# Designing a minibinder against a Woesearchaeota peptidase A2 domain protein

The surface that the binder covers combines strands, helices and loops. A target strand offers backbone hydrogen bonds, a phenylalanine and an aspartate. Nearby lies a helix with hydrophobic side chains, and the site extends to a short acidic stretch and a segment near the N terminus. The target is a peptidase A2 domain-containing protein from Candidatus Woesearchaeota, and the sequence used here may be just one domain of it.

Target sequence: MSKSFRYKEMNRPKGGGSAKTPMLPITLIGDNSFDSFGLIDSGADYSVIPEGIAQLLGLKYDGEKHPTFGIGGSVHCIDSKMQIQIEMDRRKYTIIIPVKVILGKKGDDMPILIGRAVFFDKFEITFMQKQMKFRLKKV

Starting minibinder, 81 residues: MARVEIDTDNVTEDVFVPLPPPGEEVTVESERQRVTLRIERDPDGKLRLVPLVESLTDDRIRRVRVFLAGQEYDAKVRRRR

Backbone model:
């Protein structure tokens, strides 16, 4: 089962312009459910979510704080898990992915990132940059 | 926080609003706008941001955009007038 998705425009703050990026529409599922988008990021080992959204979903993130790299300097995060649902034409796929909850206000403007752990084992991802599309294939 | 971008006839203003618990609301005022953000549950059970935007001046509100996690979010925007 595969589906193609158009890239989504992402505006940068302070006149940084905009760029079309591989944003995947996803439903985030915790105690509450919320529709959003995740940026597919093969450069990230783990998925990332801002604390404000983790709170909205009711995620449990009571583990040990630790620093993380590659995110706006030095920030702290807590490891957690997040259930996401992806709609393919005929079917909805629900998976649980490991996620780093970025603590504090530094993460508020940061997109939700979909990193390699678990997600890249479940889907083949094809980037078709000329058409500004990407395709997911369930494996 | 949600960033609520409000375009009027004369200015564009950002109002930053904390996310309330579902079923509750938060009000934030600037010099020009009052934003009351409520989180509602849609018929399908999913949460949706519902900002109510009110002008505190004579300026007309032309467009309201809501951003969450650095991306424009399809909110159910309401306006007074």
């Amino acid at each position: 089962m595969s589906k193609s998705f158009r890239y989504k425009e992402m505006n940068r703050p302070k006149g940084g312009g905009s760029a079309k990026t591989p944003m995947l529409p996803i439903t985030l599922i915790g105690d509450n459910s919320f529709d959003s988008f995740g940026l597919i990021d093969s450069g990230a080992d783990y998925s990332v979510i801002p604390e404000g959204i983790a709170q909205l979903l009711g995620l449990k993130y009571d583990g040990e704080k630790h620093p993380t790299f590659g995110i706006g300097g030095s920030v702290h995060c807590i490891d957690s898990k997040m259930q996401i649902q992806i709609e393919m034409d005929r079917r909805k796929y629900t998976i649980i992915i490991p996620v780093k909850v970025i603590l504090g206000k530094k993460g508020d403007d940061m997109p939700i990132l979909i990193g390699r752990a678990v997600f890249f084992d479940k889907f083949e991802i094809t980037f078709m940059q000329k058409q500004m599309k990407f395709r997911l294939k369930k494996v | 926080m949600a960033r609520v971008e409000i375009d009027t006839d004369n200015v564009t203003e950002d109002v930053f609003v904390p996310l309330p618990p579902p079923g509750e609301e938060v009000t934030v005022e600037s010099e020009r706008q009052r934003v009351t953000l409520r989180i509602e549950r849609d018929p399908d059970g999913k949460l949706r941001l519902v900002p109510l935007v009110e002008s505190l001046t004579d300026d007309r509100i032309r467009r309201v955009r809501v951003f969450l996690a650095g991306q424009e979010y399809d909110a159910k925007v309401r306006r007074r007038r």

All structures here are models, and the effects on binding are predicted by evaluating their interfaces, with nothing measured.

In the starting model, binder Ile39 and Leu47 rest against target Leu56, while binder Leu49, Leu68 and Tyr73 gather around target Phe34. Polar contacts come from binder Arg41, Lys46 and Gln71, and from the backbone of Leu47 and Gly70. Each candidate is made from the template, meaning the best design so far, and compared with it. A substitution is carried forward only when its candidate becomes the new template.

## Leu47 to Tyr

Changing binder Leu47 to Tyr is predicted to be very harmful. The leucine, in strand 5, lies against target Asn32 and Leu56, and its backbone hydrogen bonds to that of target Ser33. With tyrosine, the binder cannot be placed reliably on the target. Probably the larger ring does not fit where the two backbones approach so closely.

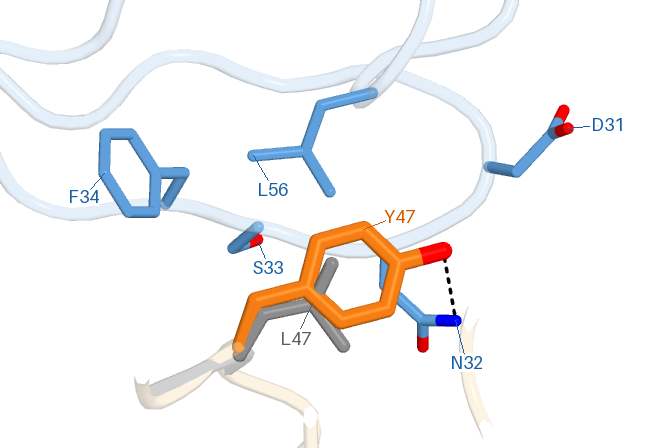
Binder Leu47 (gray) to Tyr (orange), with target residues including Asn32, Ser33 and Leu56 in blue. In every panel, a dashed line is a polar contact in that particular model; the description keeps to bonds found in a majority of the models.

## Lys76 to Pro

The substitution of Lys76 to Pro, in binder strand 8, is predicted to be harmless but brings no gain. Neither residue keeps a contact with the target. Elsewhere, binder Phe67 meets target Asn11 and binder Tyr73 hydrogen bonds to target Ser36, so added contacts need not mean a better design.

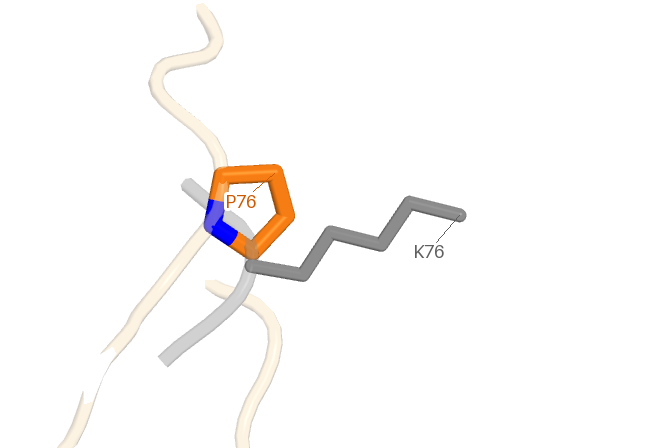
Binder Lys76 to Pro, with no target residue near enough to draw.

## Ala69 to Arg

With Ala69 to Arg, the candidate is a poorer predicted binder. This binder loop alanine only grazes target Pro50, Ile53 and the stretch from Asp108 to Ile112. Arginine presses against target Pro50, Asp108, Met110 and Pro111 and hydrogen bonds to the backbone of Asp108 and Met110. The binder also gains contacts with target Asn11 and Pro13. These gains do not explain the result, although confining a long, charged side chain may cost more than they return.

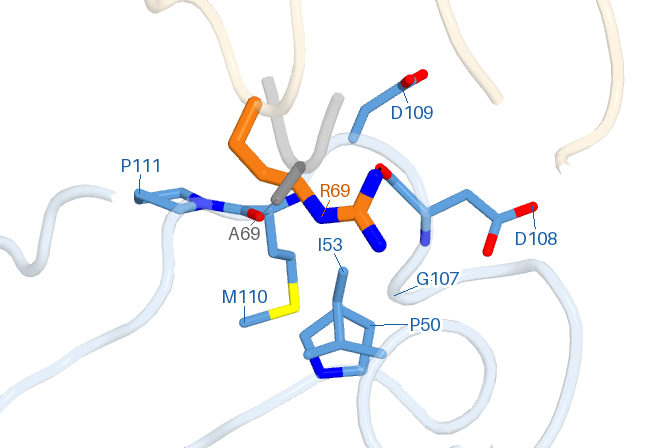
Binder Ala69 to Arg among target residues including Pro50, Asp108, Met110 and Pro111.

## Lys46 to Ser

Lys46 to Ser, in binder strand 5, is computed to be unfavorable. The lysine lies along target Asp35 and forms a salt bridge with it, whereas the short, neutral serine only brushes target Ser33. Losing the charge pair is the likely cause, and new contacts from binder Leu19 and Phe67 do not make up for it.

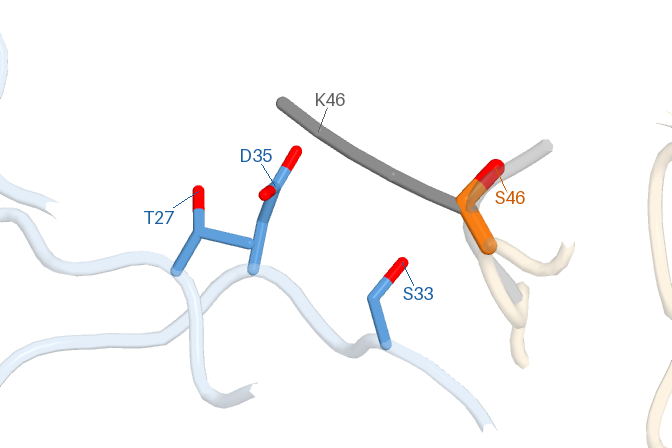
Binder Lys46 to Ser beside target Thr27, Ser33 and Asp35.

## Arg41 to Lys and Lys46 to Glu

Combining Arg41 to Lys with Lys46 to Glu gives a much poorer predicted binder. In the template, Arg41 of strand 4 hydrogen bonds to target Asn32, and binder Lys46 pairs with target Asp35. The candidate has no dependable modelled position on the target. Repulsion between the new glutamate and Asp35 is plausible, but the effects of the two substitutions cannot be separated.

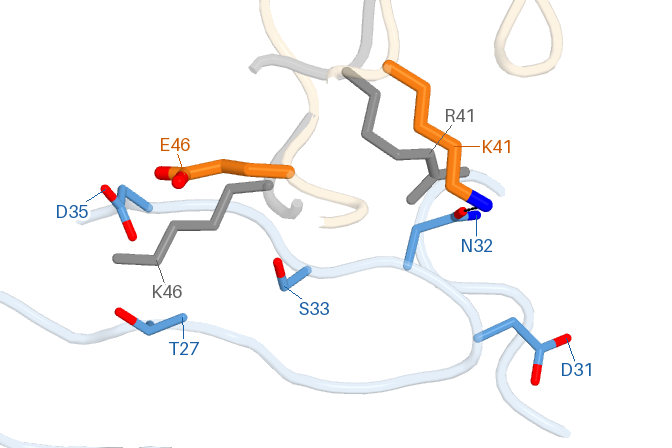
Binder Arg41 to Lys and Lys46 to Glu, with target residues including Asn32, Ser33 and Asp35.

## Leu19 to Pro

In a binder loop, Leu19 to Pro is predicted to be harmful. Leucine lightly touches Gly52 and Leu56 on the target helix. Proline keeps no contact, although binder Ala69 now meets target Ile53. Even a glancing hydrophobic contact may be useful here, or proline may restrict the loop to a less suitable shape.

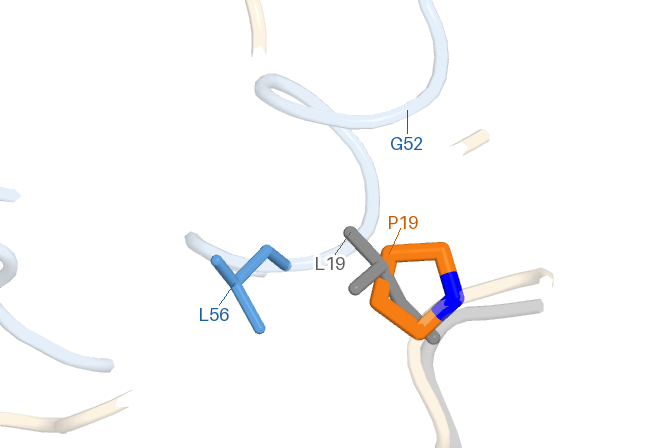
Binder Leu19 to Pro near target Gly52 and Leu56.

## Leu19 to Phe and Tyr73 to Glu

Together, Leu19 to Phe and Tyr73 to Glu are computed to be unfavorable. Binder Phe19 settles against target Gly52, which leucine only skimmed, and binder Arg3 reaches target Pro13. In binder strand 7, however, the tyrosine's contact with target Phe34 gives way to a glutamate that hardly reaches target Asp35 and Ser36. Trading an aromatic contact for an acid near another acid could explain the loss, though neither substitution is tested alone.

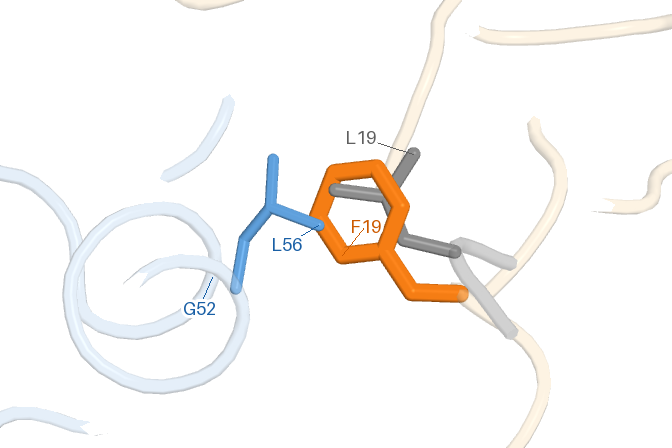
Binder Leu19 to Phe near target Gly52 and Leu56.

## Gly70 to Val

A much poorer predicted binder results from Gly70 to Val. The glycine sits in a binder loop and makes a backbone hydrogen bond to the backbone of target Asp109. With valine, no trustworthy arrangement of the complex emerges. Glycine takes little room and allows backbone angles that a branched residue resists, and either property could matter here.

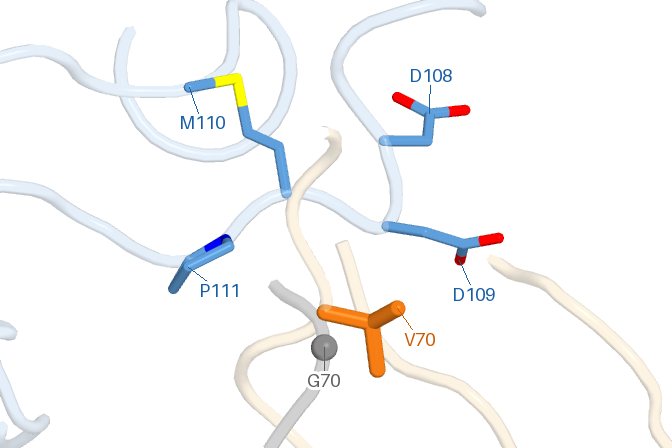
Binder Gly70 to Val, laid onto the template's pose, with target Asp108, Asp109, Met110 and Pro111.

## Glu72 to Pro

Glu72 to Pro, in binder strand 7, is computed to be neutral. Glutamate makes only marginal contact with target Lys8, and proline is similarly peripheral to target Glu9 and Asn11. Binder Phe67 gains a contact with target Asn11, and binder Gly70 a hydrogen bond to target Asp109. The side chain at position 72 seems to contribute little in this template, which stays as it is.

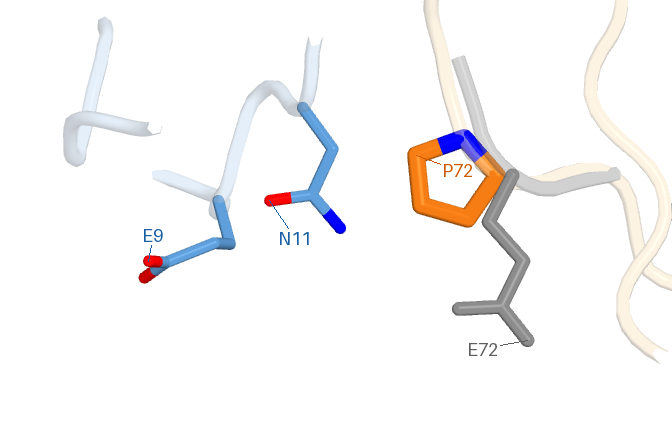
Binder Glu72 to Pro beside target Glu9 and Asn11.

## Gln71 to Leu

Changing Gln71 to Leu, also in binder strand 7, is predicted to be harmful. Glutamine rests on target Met23 and hydrogen bonds to the backbone of target Phe37. Leucine touches both residues, but its side chain cannot form that bond. The added hydrophobic contact apparently fails to replace a polar partner for the target backbone.

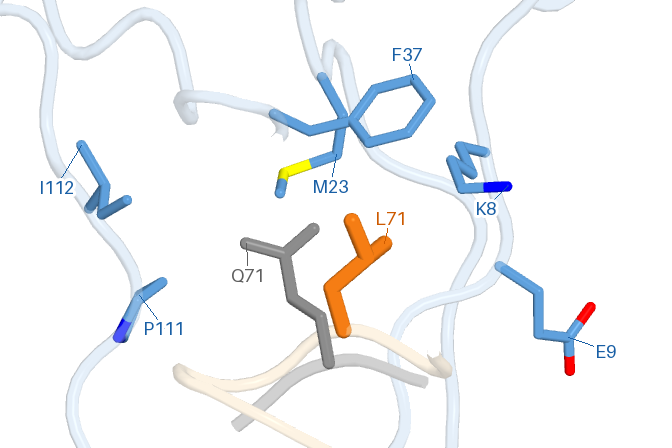
Binder Gln71 to Leu, with target residues including Met23 and Phe37.

## Arg65 to Lys

The candidate with Arg65 to Lys is neither a better nor a poorer predicted binder. The arginine, in binder strand 6, just reaches target Asn11, and lysine has no lasting contact. New contacts from binder Leu19 to target Gly52 and from binder Tyr73 to target Ser36 bring no net gain. Keeping the same charge at the rim of the interface probably disturbs little.

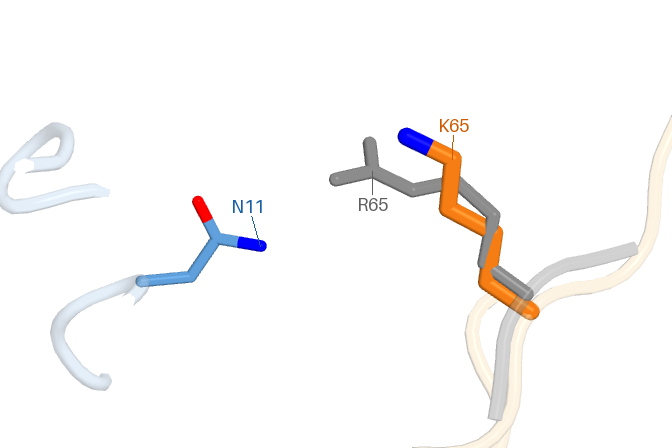
Binder Arg65 to Lys near target Asn11.

## Lys46 to Asn

Lys46 to Asn yields a poorer predicted binder. Asparagine only grazes target Ser33 and Asp35, and the salt bridge to Asp35 disappears, while binder Leu19 and Phe67 again gain contacts. Taken with serine, this suggests that polarity is insufficient at binder position 46, where length and positive charge appear to count.

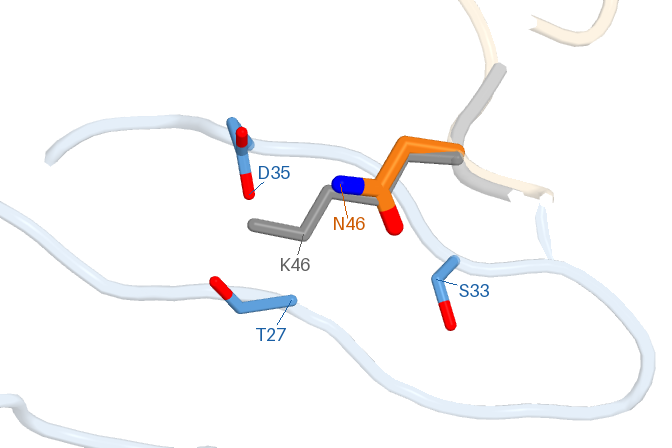
Binder Lys46 to Asn beside target Thr27, Ser33 and Asp35.

## Leu68 to Phe

In binder strand 6, Leu68 to Phe is predicted to be helpful. Where leucine contacts target Phe34, phenylalanine lies against Gly52 and Ile53 of the target helix. Binder Ala69 also settles on Ile53, while binder Gln71 loses its contact with target Met23. Glycine leaves an open patch on a helix, and a broad, flat ring may cover it well. This candidate becomes the template.

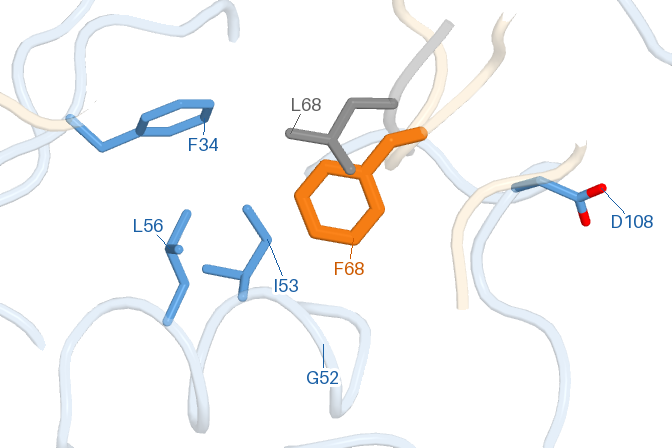
Binder Leu68 to Phe, with target residues including Phe34, Gly52 and Ile53.

## Phe68 to Gln

Taking the new Phe68 to Gln is computed to be strongly unfavorable. Glutamine still contacts target Ile53 but leaves Gly52. Binder Ala69 loses its hold on Ile53, although binder Gln71 regains target Met23. The order of phenylalanine, leucine and glutamine suggests that this site prefers a large nonpolar group and poorly repays stripping water from an amide. The template keeps Phe68.

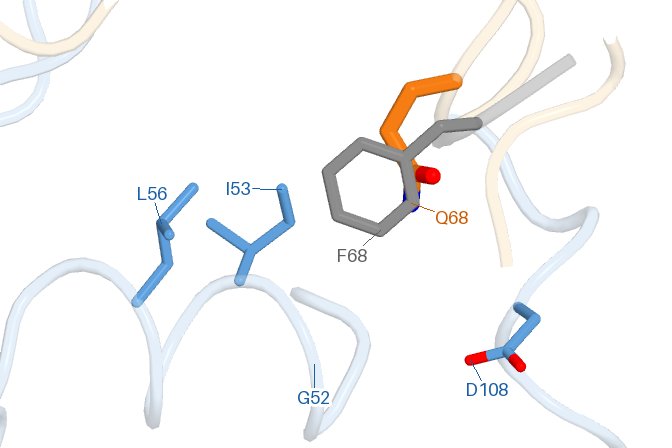
Binder Phe68 to Gln, with target Gly52, Ile53, Leu56 and Asp108.

## Val50 to Leu

Val50 to Leu, in binder strand 5, gives a better predicted binder. Neither side chain has a persistent target contact, so direct contacts do not explain the gain. Elsewhere, binder Arg41 now leans on target Asn32 and binder Phe68 on target Asp108, perhaps through a small adjustment of the binder's fold. Leu50 joins Phe68 in the template.

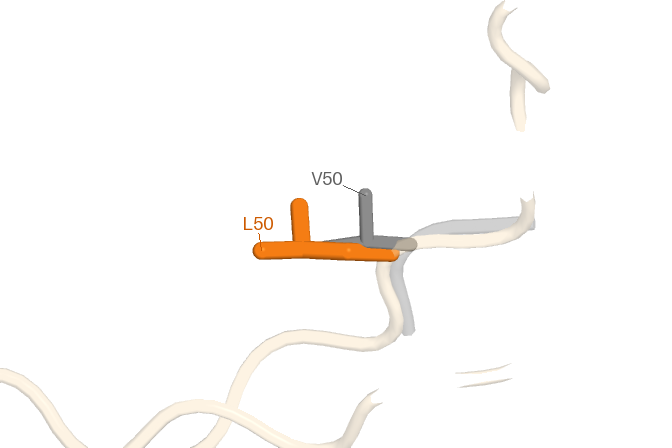
Binder Val50 to Leu, with no target residue close enough to show.

## Met1 to Arg

At the binder's N terminus, Met1 to Arg is predicted to be very harmful. Methionine lies against target Lys105, and its backbone hydrogen bonds to target Asp108. Arginine keeps that bond and forms a salt bridge with target Asp109, but gives up Lys105. Meanwhile, binder Arg3 loses its own bridge to Asp109, and the contacts that arrived with Leu50 vanish.

The new salt bridge therefore seems merely to displace an existing one at the expense of packing. Hydrogen bonds gained by binder Gln71 and Tyr73 do not compensate.

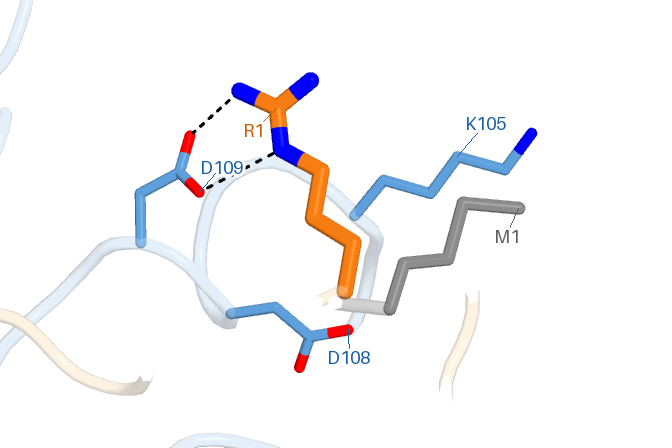
Binder Met1 to Arg beside target Lys105, Asp108 and Asp109.

## Ala69 to Glu

With Ala69 to Glu, the candidate is a far poorer predicted binder. In the current template, the alanine sits against target Ile53 and shares a backbone hydrogen bond with target Asp108. The glutamate variant cannot be positioned with confidence. Arginine was also unfavorable here in the starting design, so space is probably limited, and an acid may additionally be repelled by target Asp108 and Asp109.

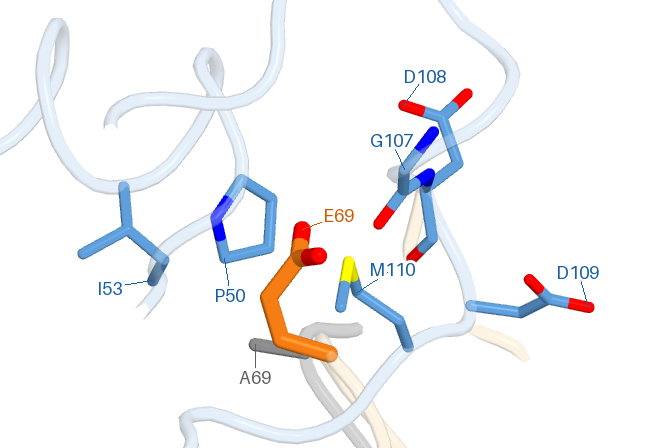
Binder Ala69 to Glu, with target residues including Ile53, Asp108 and Asp109.

## Ala2 to Val and Phe16 to Leu

The pairing of Ala2 to Val with Phe16 to Leu is computed to be favorable. These positions, in binder strands 1 and 2, keep no target contact before or after. Elsewhere, binder Arg3 meets target Pro13, binder Glu5 hydrogen bonds to the backbone of target Lys14, and binder Leu19 reaches target Gly52. Altered packing within the binder may present these residues better, but neither substitution can be credited alone. Both are carried forward.

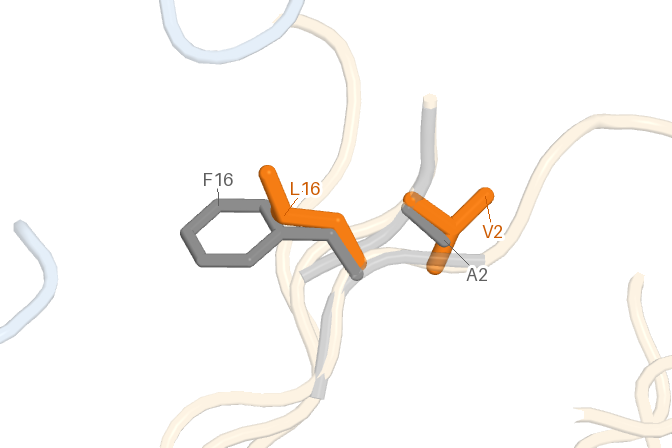
Binder Ala2 to Val and Phe16 to Leu, with no target residue near enough to draw.

## The resulting design

The best design carries Ala2 to Val, Phe16 to Leu, Val50 to Leu and Leu68 to Phe. It is a far better predicted binder than the starting design, and its interface is modelled with confidence. Of the substituted residues, only Phe68 is in steady contact with the target, here with Phe34, Gly52, Ile53 and Asp108.

Final sequence: MVRVEIDTDNVTEDVLVPLPPPGEEVTVESERQRVTLRIERDPDGKLRLLPLVESLTDDRIRRVRVFFAGQEYDAKVRRRR

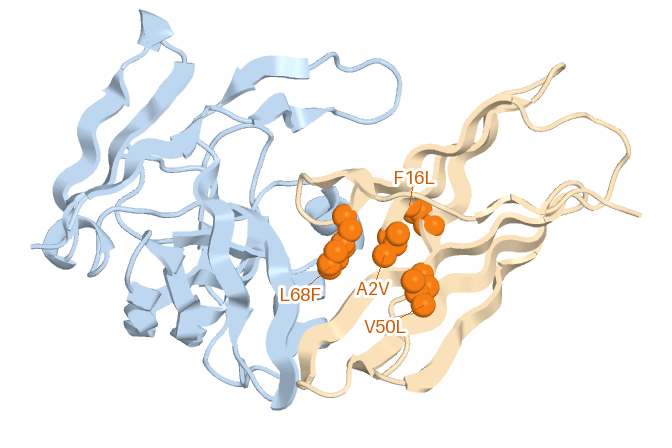
The whole final complex, with the target pale blue, the binder pale orange and the side chains that differ from the start as orange spheres.

## What this target wants from a binder

The predictions favor hydrophobic cover for target Phe34 and the helix bearing Gly52, Ile53 and Leu56. Binder Leu19, Ile39, Leu47, Leu49, Phe68 and Tyr73 supply it. Shape appears to matter at each position: phenylalanine is the best residue tried at 68, whereas leucine is strongly preferred to tyrosine at 47.

Around this patch, they favor a long, positive side chain at binder position 46 for target Asp35, and glutamine over leucine at binder position 71. Small residues suit binder positions 69 and 70, where alanine and glycine bond to the target backbone from Asp108 to Met110. At the binder's N terminus, the preferred arrangement has Met1 against target Lys105 and Arg3 paired with target Asp109.

The predictions argue against bulk or charge in the binder's 69–70 loop, a polar residue at 68, proline at 19, arginine at 1 and loss of the positive charge at 46. They also support exploring hydrophobic substitutions away from the interface, as at binder position 50 and at 2 and 16 together, which may help the contacting residues sit better.